Client: My target is a methyltransferase FkbM domain-containing protein from the Terrabacteria group, possibly just one domain of it: MRKYRYVKSEASQHDMKLVQLGAKVEQINSKMCYVKFDIEGFELAYVYNINKKGKYFLERIKPYPLPMREFKSESDVINIIKIDLEQFKNAVNSRNIDAFVTISTELNRTIKQFEDLFLYYNVPKIETQIIMGKISEIQKEIANTKENSERVYFTKDPDNL

My starting minibinder is: HETEEERNERIIQRALEILNSYLSDGNRPPHEFLVKFFDLYDKSRDGESAQPLLEFGRRITGQ

In silico complex, binder last:
Amino acid sequence: MRKYRYVKSEASQHDMKLVQLGAKVEQINSKMCYVKFDIEGFELAYVYNINKKGKYFLERIKPYPLPMREFKSESDVINIIKIDLEQFKNAVNSRNIDAFVTISTELNRTIKQFEDLFLYYNVPKIETQIIMGKISEIQKEIANTKENSERVYFTKDPDNL
Amino acid sequence: HETEEERNERIIQRALEILNSYLSDGNRPPHEFLVKFFDLYDKSRDGESAQPLLEFGRRITGQ
């Protein structure tokens, strides 16, 4: 009885926290939750569930996938969503959120195209060198853009810049 | 006895049970399948038939 009350109370606190952040929360069942945010027309959407081993699986459905894997607690999932929301609110305030989403989507599509190319064709070495050269040009432009742009998010340092 | 809305809700709940069981077993569908599943879910909540949602849920889980 006491253990049941604590578990129920903790689940209610997590749903309330997501609602306080502005989410439309749909508790689908005791093991799966569908979470949506609308940031001035920009949509964020997540699903998370608990598996049979007690681990939480989190998937960002929109705007594009972020490979977030397993977590030990629902609180860890909520914290990840909170950080993501803060970062996307900053991105929506930028002049060019549509370009951000478009470029991110095309990069994901390009990864799938390149994988298919190598898995289905015998690609010549010269063509792989050309492709790598173009990737290096993109990476250089990202680095130059970082150096010439005002930083707007300080809660956490970027992992990949 | 069952209204069209009540039948649609029952179909939605069945589709969600199928997906939840699949995920709870440790299976992980391709991301594109989750995108399509929840697009169909949202349409079903907006009044469209939930039959496509259930059919897709069965297809991606092998049921």
């Amino acid at each position: 009885m006491r253990k049941y009350r604590y578990v129920k109370s903790e689940a209610s606190q997590h749903d309330m926290k997501l609602v306080q952040l502005g989410a439309k929360v749909e508790q689908i069942n005791s093991k799966m939750c569908y979470v949506k945010f609308d940031i001035e027309g920009f949509e964020l959407a997540y699903v998370y569930n608990i598996n049979k081993k007690g681990k939480y699986f989190l998937e960002r459905i929109k705007p594009y996938p972020l490979p977030m894997r397993e977590f030990k607690s629902e609180s860890d999932v909520i914290n990840i969503i909170k950080i993501d929301l803060e970062q996307f609110k900053n991105a929506v305030n930028s002049r060019n959120i549509d370009a951000f989403v478009t470029i991110s989507t095309e990069l994901n599509r390009t990864i799938k195209q390149f994988e298919d190319l190598f898995l289905y064709y015998n690609v010549p070495k010269i063509e792989t060198q050309i492709i790598m050269g173009k990737i290096s040009e993109i990476q250089k432009e990202i680095a130059n853009t970082k150096e010439n742009s005002e930083r707007v998010y300080f809660t956490k340092d970027p992992d990949n810049l | 006895h069952e209204t069209e809305e009540e039948r649609n809700e029952r179909i939605i709940q069945r589709a969600l049970e199928i997906l939840n069981s699949y995920l709870s077993d440790g299976n992980r569908p391709p991301h594109e399948f989750l995108v399509k599943f929840f697009d169909l879910y949202d349409k079903s909540r907006d009044g469209e038939s939930a039959q496509p949602l259930l059919e897709f849920g069965r297809r991606i889980t092998g049921q």

Where do they meet?

Consultant: Two binder helices and their connecting loop lie across the target's strands. The site includes hydrophobic I28, M32, V47 and I61, aromatic Y34, and charged E26, K31, K36 and E59. Both the structures and the binding effects are computed, so either could be mistaken.

Client: The first variant has Q13→K, L23→M and V35→T. Binder Q13 has no steady contact, L23 rests on target N49, and V35 grazes target I61. Which way does affinity move?

Consultant: Downward, in the prediction. K13 stays free, M23 adds target M32, and T35 settles against target I61. Those contacts don't explain the loss.

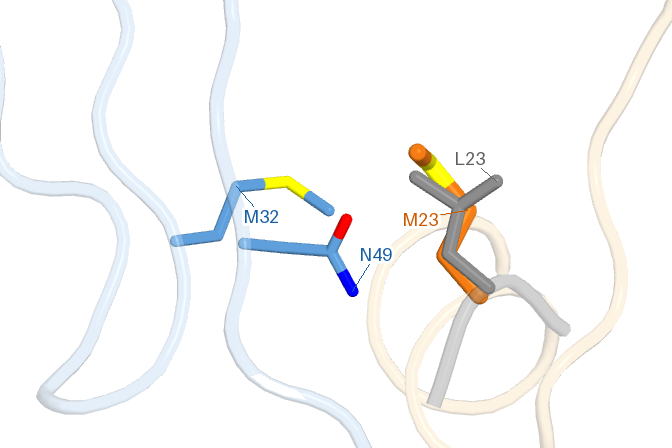
L23→M beside target M32 and N49, with the old side chain gray, the new one orange and target residues blue. In every panel, a dashed line is a polar contact in that particular model; the description keeps to bonds found in a majority of the models.

Client: Binder D42, in helix 2, hydrogen-bonds to target Y34 and salt-bridges to K36. How does D42→E alter the interaction?

Consultant: Predicted binding is essentially unaltered. Glutamate keeps both bonds, so its extra length seems easily accommodated.

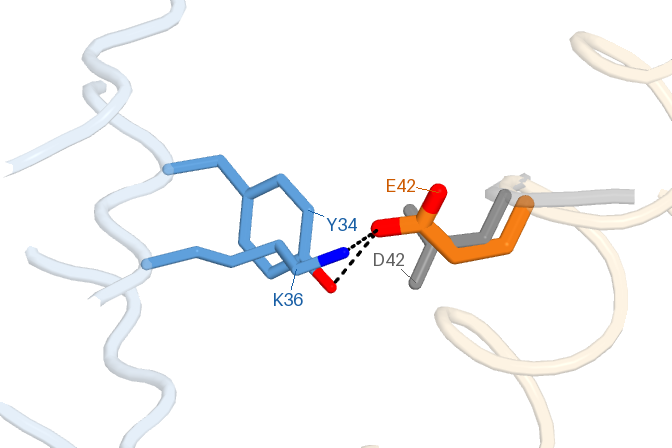
D42→E with target Y34 and K36.

Client: Binder L16 sits on target I28, L19 on target M32, and H31 hydrogen-bonds to target E59. Good or bad for binding: L16→R, L19→K and H31→F?

Consultant: Very bad, as modelled, and no reliable bound arrangement emerges. Putting charges against hydrophobic residues and removing a hydrogen-bonding ring could each hurt, but their effects can't be separated.

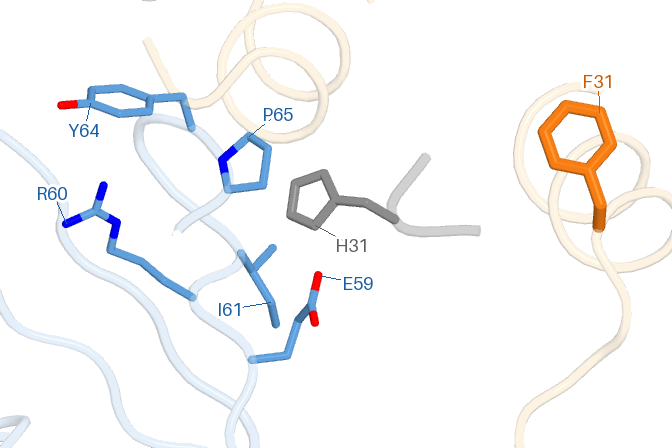
H31→F laid onto the earlier design's pose, with target E59, R60, I61 and P65.

Client: Binder S24, late in helix 1, makes a backbone-to-backbone hydrogen bond with target K52. Where does S24→A push binding?

Consultant: Predicted binding stays about where it is. Alanine keeps the backbone bond, and the serine hydroxyl appears dispensable.

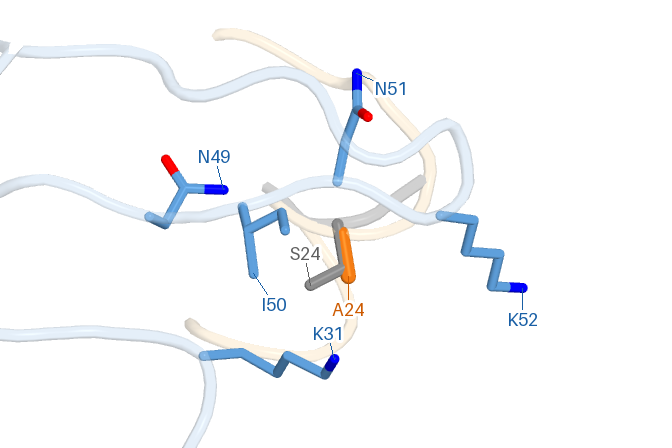
S24→A with target K31, N51 and K52.

Client: I'm worried S24→Y, at that same contact with target K52, might wreck binding. Should I be?

Consultant: No, it is predicted to enhance it, and this variant becomes the incumbent. Tyrosine retains the backbone bond and lies against target K31, N51 and K52, probably covering surface that serine and alanine are too small to reach. Binder R28 also gains a salt bridge to target E59, while those from binder D25 and D39 disappear.

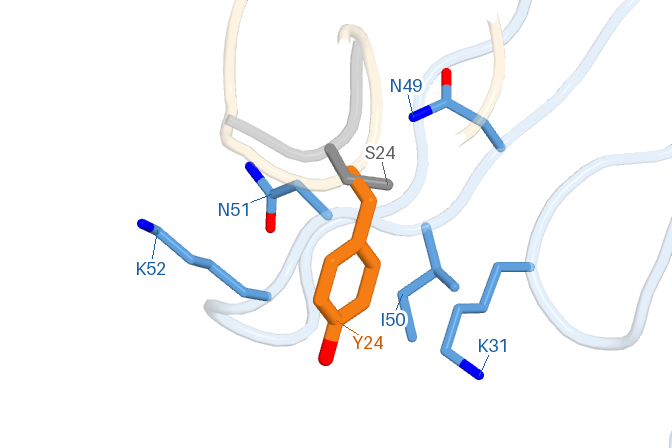
S24→Y with target K31, N51 and K52.

Client: On that incumbent, binder N20 touches target M32, while Q13 and S21 have no steady partner. Which way does affinity move with Q13→R, N20→A and S21→D?

Consultant: Upward, by the prediction, so all three swaps join Y24 in the new incumbent. R13 remains free, A20 nestles against target I28 and M32, and D21 salt-bridges to target K31. A small nonpolar residue may seat the helix better while the acid complements the lysine, but no swap can claim the gain alone.

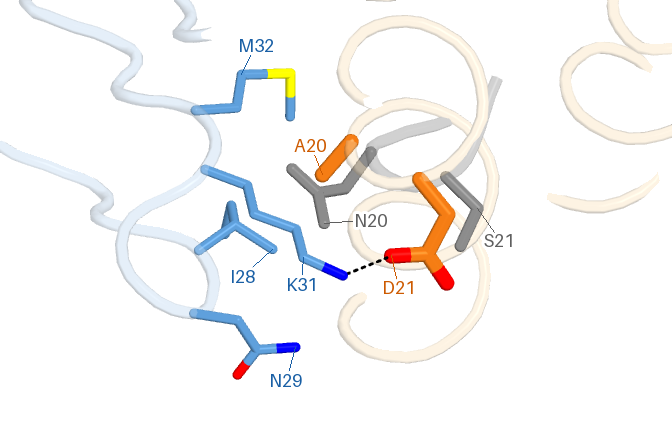
N20→A and S21→D with target I28, N29, K31 and M32.

Client: Binder Y24 now covers target K31, I50, N51 and K52, D25 brushes target K52, and F38 rests on target M32, Y34 and V47. What do Y24→F, D25→Y and F38→L do to the interaction?

Consultant: They greatly diminish it in the model. F24 keeps tyrosine's contacts and Y25 remains peripheral, while L38 trades target M32 for I61. Binder L19 and L23 lose target M32 too. I suspect the missing ring at 38, though it isn't isolated.

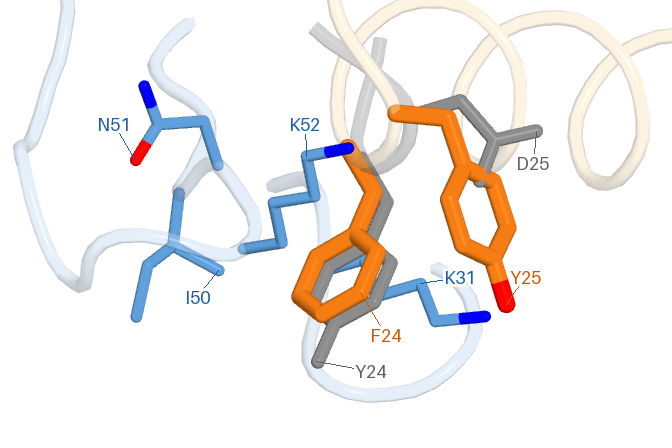
Y24→F and D25→Y with target K31, I50, N51 and K52.

Client: Binder R13 has no lasting contact. Is R13→H good or bad?

Consultant: Neither, as predicted. Histidine only skims target I28, so this position probably contributes little.

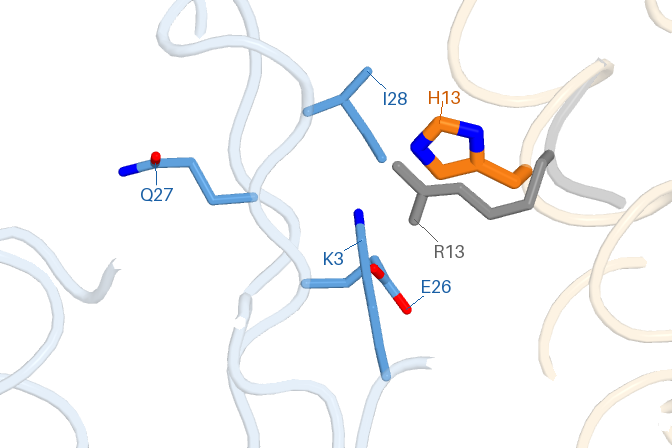
R13→H near target E26, Q27 and I28.

Client: Binder R13 is free, L16 touches target E26, I28 and M32, and F38 touches target M32, Y34 and V47. Where do R13→W, L16→Y and F38→Q push binding?

Consultant: Steeply downward, the model says. W13 hardly reaches target I28, Y16 loses target E26, and Q38 meets target Y34 and I61 but leaves M32 and V47. A polar amide likely suits that hydrophobic patch poorly, although the bulkier residue at 16 may share the blame.

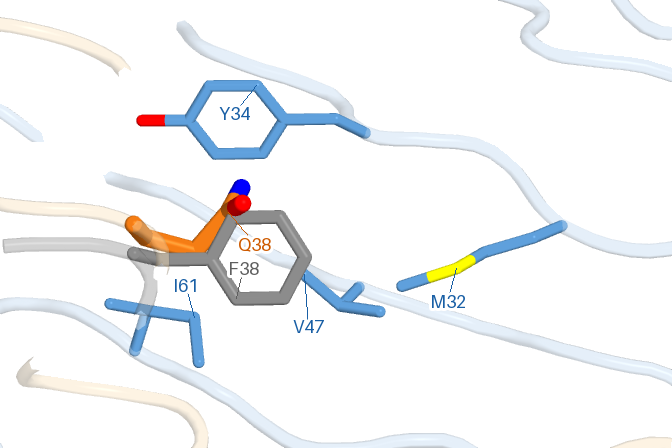
F38→Q with target M32, Y34, V47 and I61.

Client: Binder D21 pairs with target K31. Should I worry about D21→P?

Consultant: Yes, binding is predicted to worsen. The salt bridge goes, and binder L16, A20 and L23 each lose a contact. Proline lacks the backbone hydrogen a helix needs, so distortion may compound the lost charge.

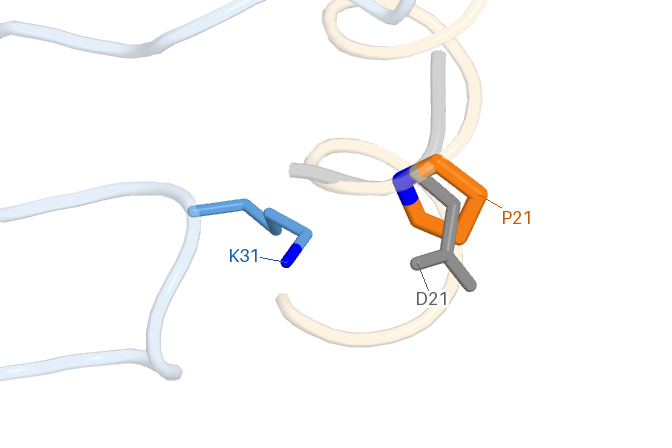
D21→P with target K31.

Client: Binder E32 grazes target K112, F33 has no steady partner, and Y41 lies on target E26 and Y34, hydrogen-bonding to E26. How does affinity move with E32→D, F33→D and Y41→F?

Consultant: It is expected to hold roughly level. D32 salt-bridges to target K112, D33 stays free, and F41 keeps the packing without the hydrogen bond. The ring may matter more than its hydroxyl, unless the swaps offset one another.

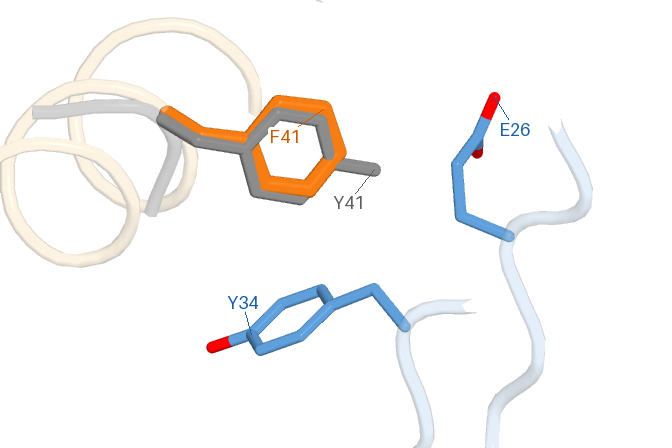
Y41→F with target E26 and Y34.

Client: How does E32→D alone, at that faint contact with target K112, alter the interaction?

Consultant: It leaves predicted binding much the same. The salt bridge to target K112 forms again, but water may compete too well at this edge for it to pay.

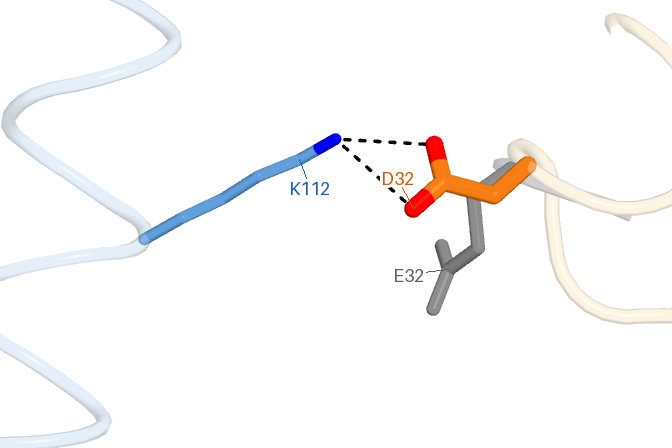
E32→D with target K112.

Client: In the binder's loop, R28 hydrogen-bonds to target N49, leans on F57 and salt-bridges to E59. Good or bad: R28→K?

Consultant: Neither, by the prediction. Lysine gives up both polar links but rests on target F57 and M68. Either those links are worth little or the new packing compensates.

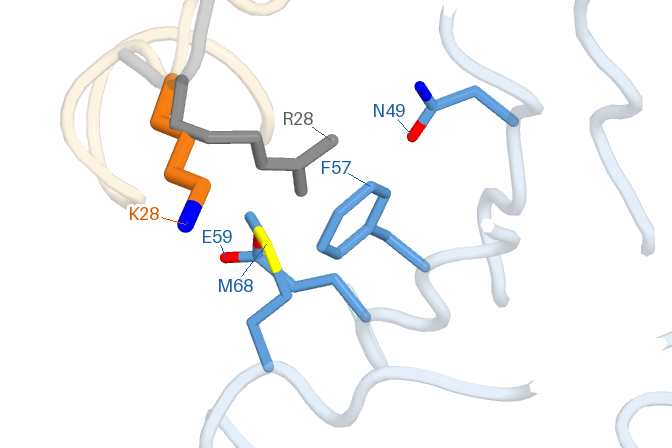
R28→K with target N49, F57, E59 and M68.

Client: Binder R13 is free, L23 touches target M32 and N49, and Y24 covers target K31 and I50 through K52. Where do R13→D, L23→Y and Y24→N push binding?

Consultant: Far downward, as computed. D13 stays free and Y23 keeps leucine's partners, but N24 merely brushes tyrosine's and loses the backbone bond. Binder D21 also parts from target K31. Losing the ring at 24 is a plausible cause, though the other swaps may contribute.

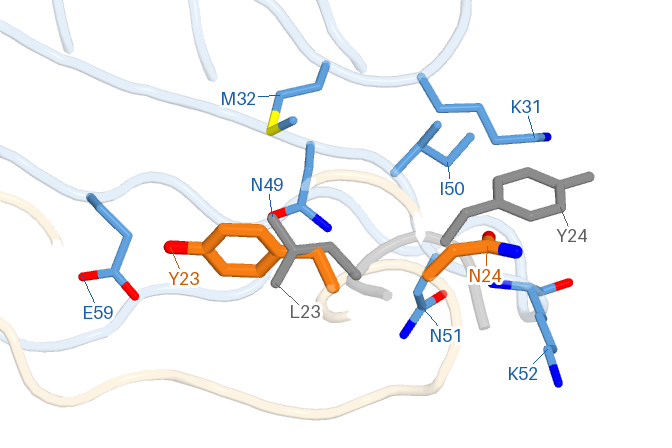
Y24→N and L23→Y with target K31, M32, N49, I50, N51 and K52.

Client: Binder Y41 lies on target E26 and Y34 and hydrogen-bonds to E26. Should Y41→W worry me?

Consultant: Yes, predicted binding weakens. Tryptophan keeps both partners but drops the hydrogen bond, and binder D42 no longer packs against target Y34. Since phenylalanine seems tolerated without that bond, bulk is the likelier problem.

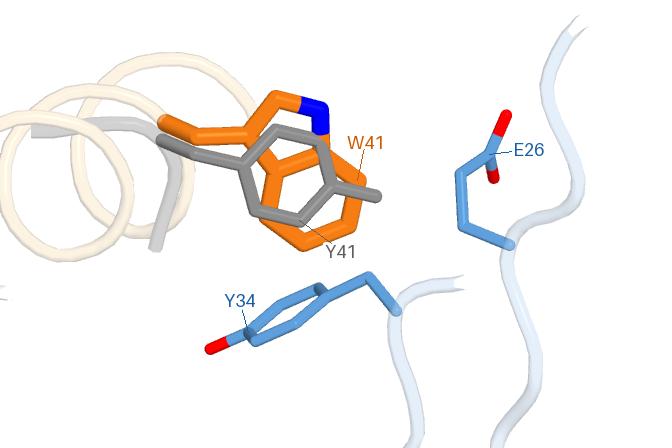
Y41→W with target E26 and Y34.

Client: In the incumbent, binder D42 hydrogen-bonds to target Y34 and salt-bridges to K36 and K62. Which way does affinity move with D42→Q?

Consultant: Hardly anywhere, in the model. Glutamine makes only a hydrogen bond to target K36, which suggests the charge is optional here.

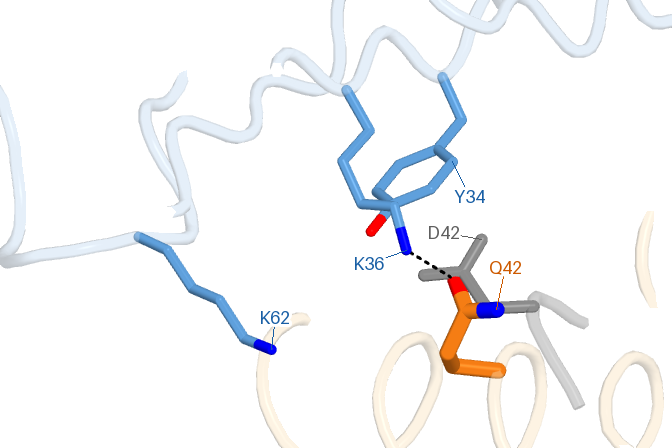
D42→Q with target Y34, K36 and K62.

Client: Binder D21 pairs with target K31, L34 grazes target V47, E59 and I61, and D42 has those same partners. How do D21→E, L34→E and D42→W alter the interaction?

Consultant: The predicted interaction is diminished. E21 keeps its salt bridge. W42 lies on target K24, Y34 and K36 and still hydrogen-bonds to Y34, without the salt bridges. E34 puts an acid near target E59, so repulsion is one possible cause, and tryptophan's bulk another.

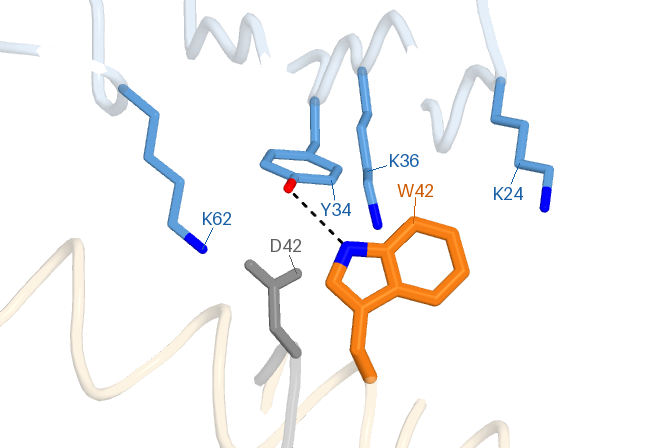
D42→W with target K24, Y34, K36 and K62.

Client: Binder F38, Y41 and D42 all meet target Y34, and also reach target M32, E26 and K36 respectively. Good or bad: F38→I, Y41→S and D42→F?

Consultant: Bad, by the prediction. I38 loses target M32, S41 has no steady contact, and F42 touches target Y34 and K36 without polar bonds. The new ring apparently can't make up for everything removed around target Y34.

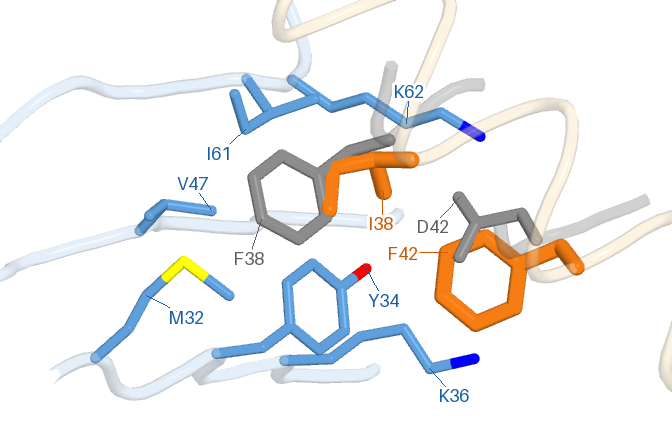
D42→F and F38→I with target M32, Y34, K36 and V47.

Client: Which design comes out best overall?

Consultant: The incumbent carrying Q13→R, N20→A, S21→D and S24→Y, predicted to bind far better than the start: HETEEERNERIIRRALEILADYLYDGNRPPHEFLVKFFDLYDKSRDGESAQPLLEFGRRITGQ

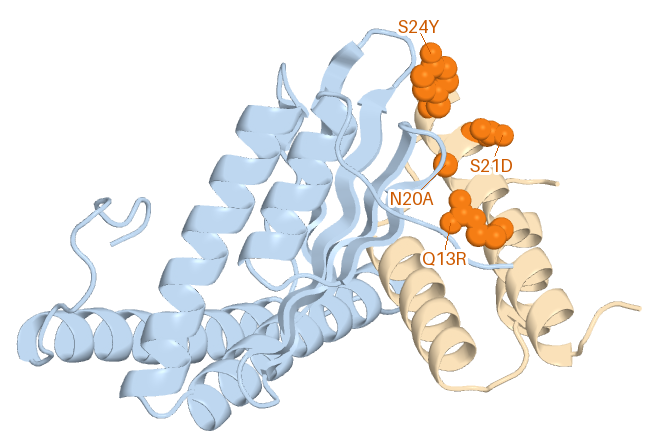
The final complex, with the target pale blue, the binder pale orange and side chains that differ from the start as orange spheres.

Client: So what does this target want from a binder?

Consultant: On helix 1, the predictions favor nonpolar L16, L19, A20 and L23 around target I28 and M32, with an acid at 21 facing target K31. Tyrosine at 24, lying across target K31 and the K52 loop, gives the only gain traced to a single swap.

On helix 2, they favor keeping H31 against target E59, phenylalanine at 38 over target M32, Y34 and V47, and a tyrosine-sized ring at 41. Binder position 42 accepts an acid or glutamine, while 13, 28 and 32 tolerate the swaps tried singly.

The predictions disfavor proline at 21 and tryptophan at 41. Less certainly, because the swaps come in groups, they argue against charges at 16 and 19, an acid at 34, and giving up the rings at 24 and 38.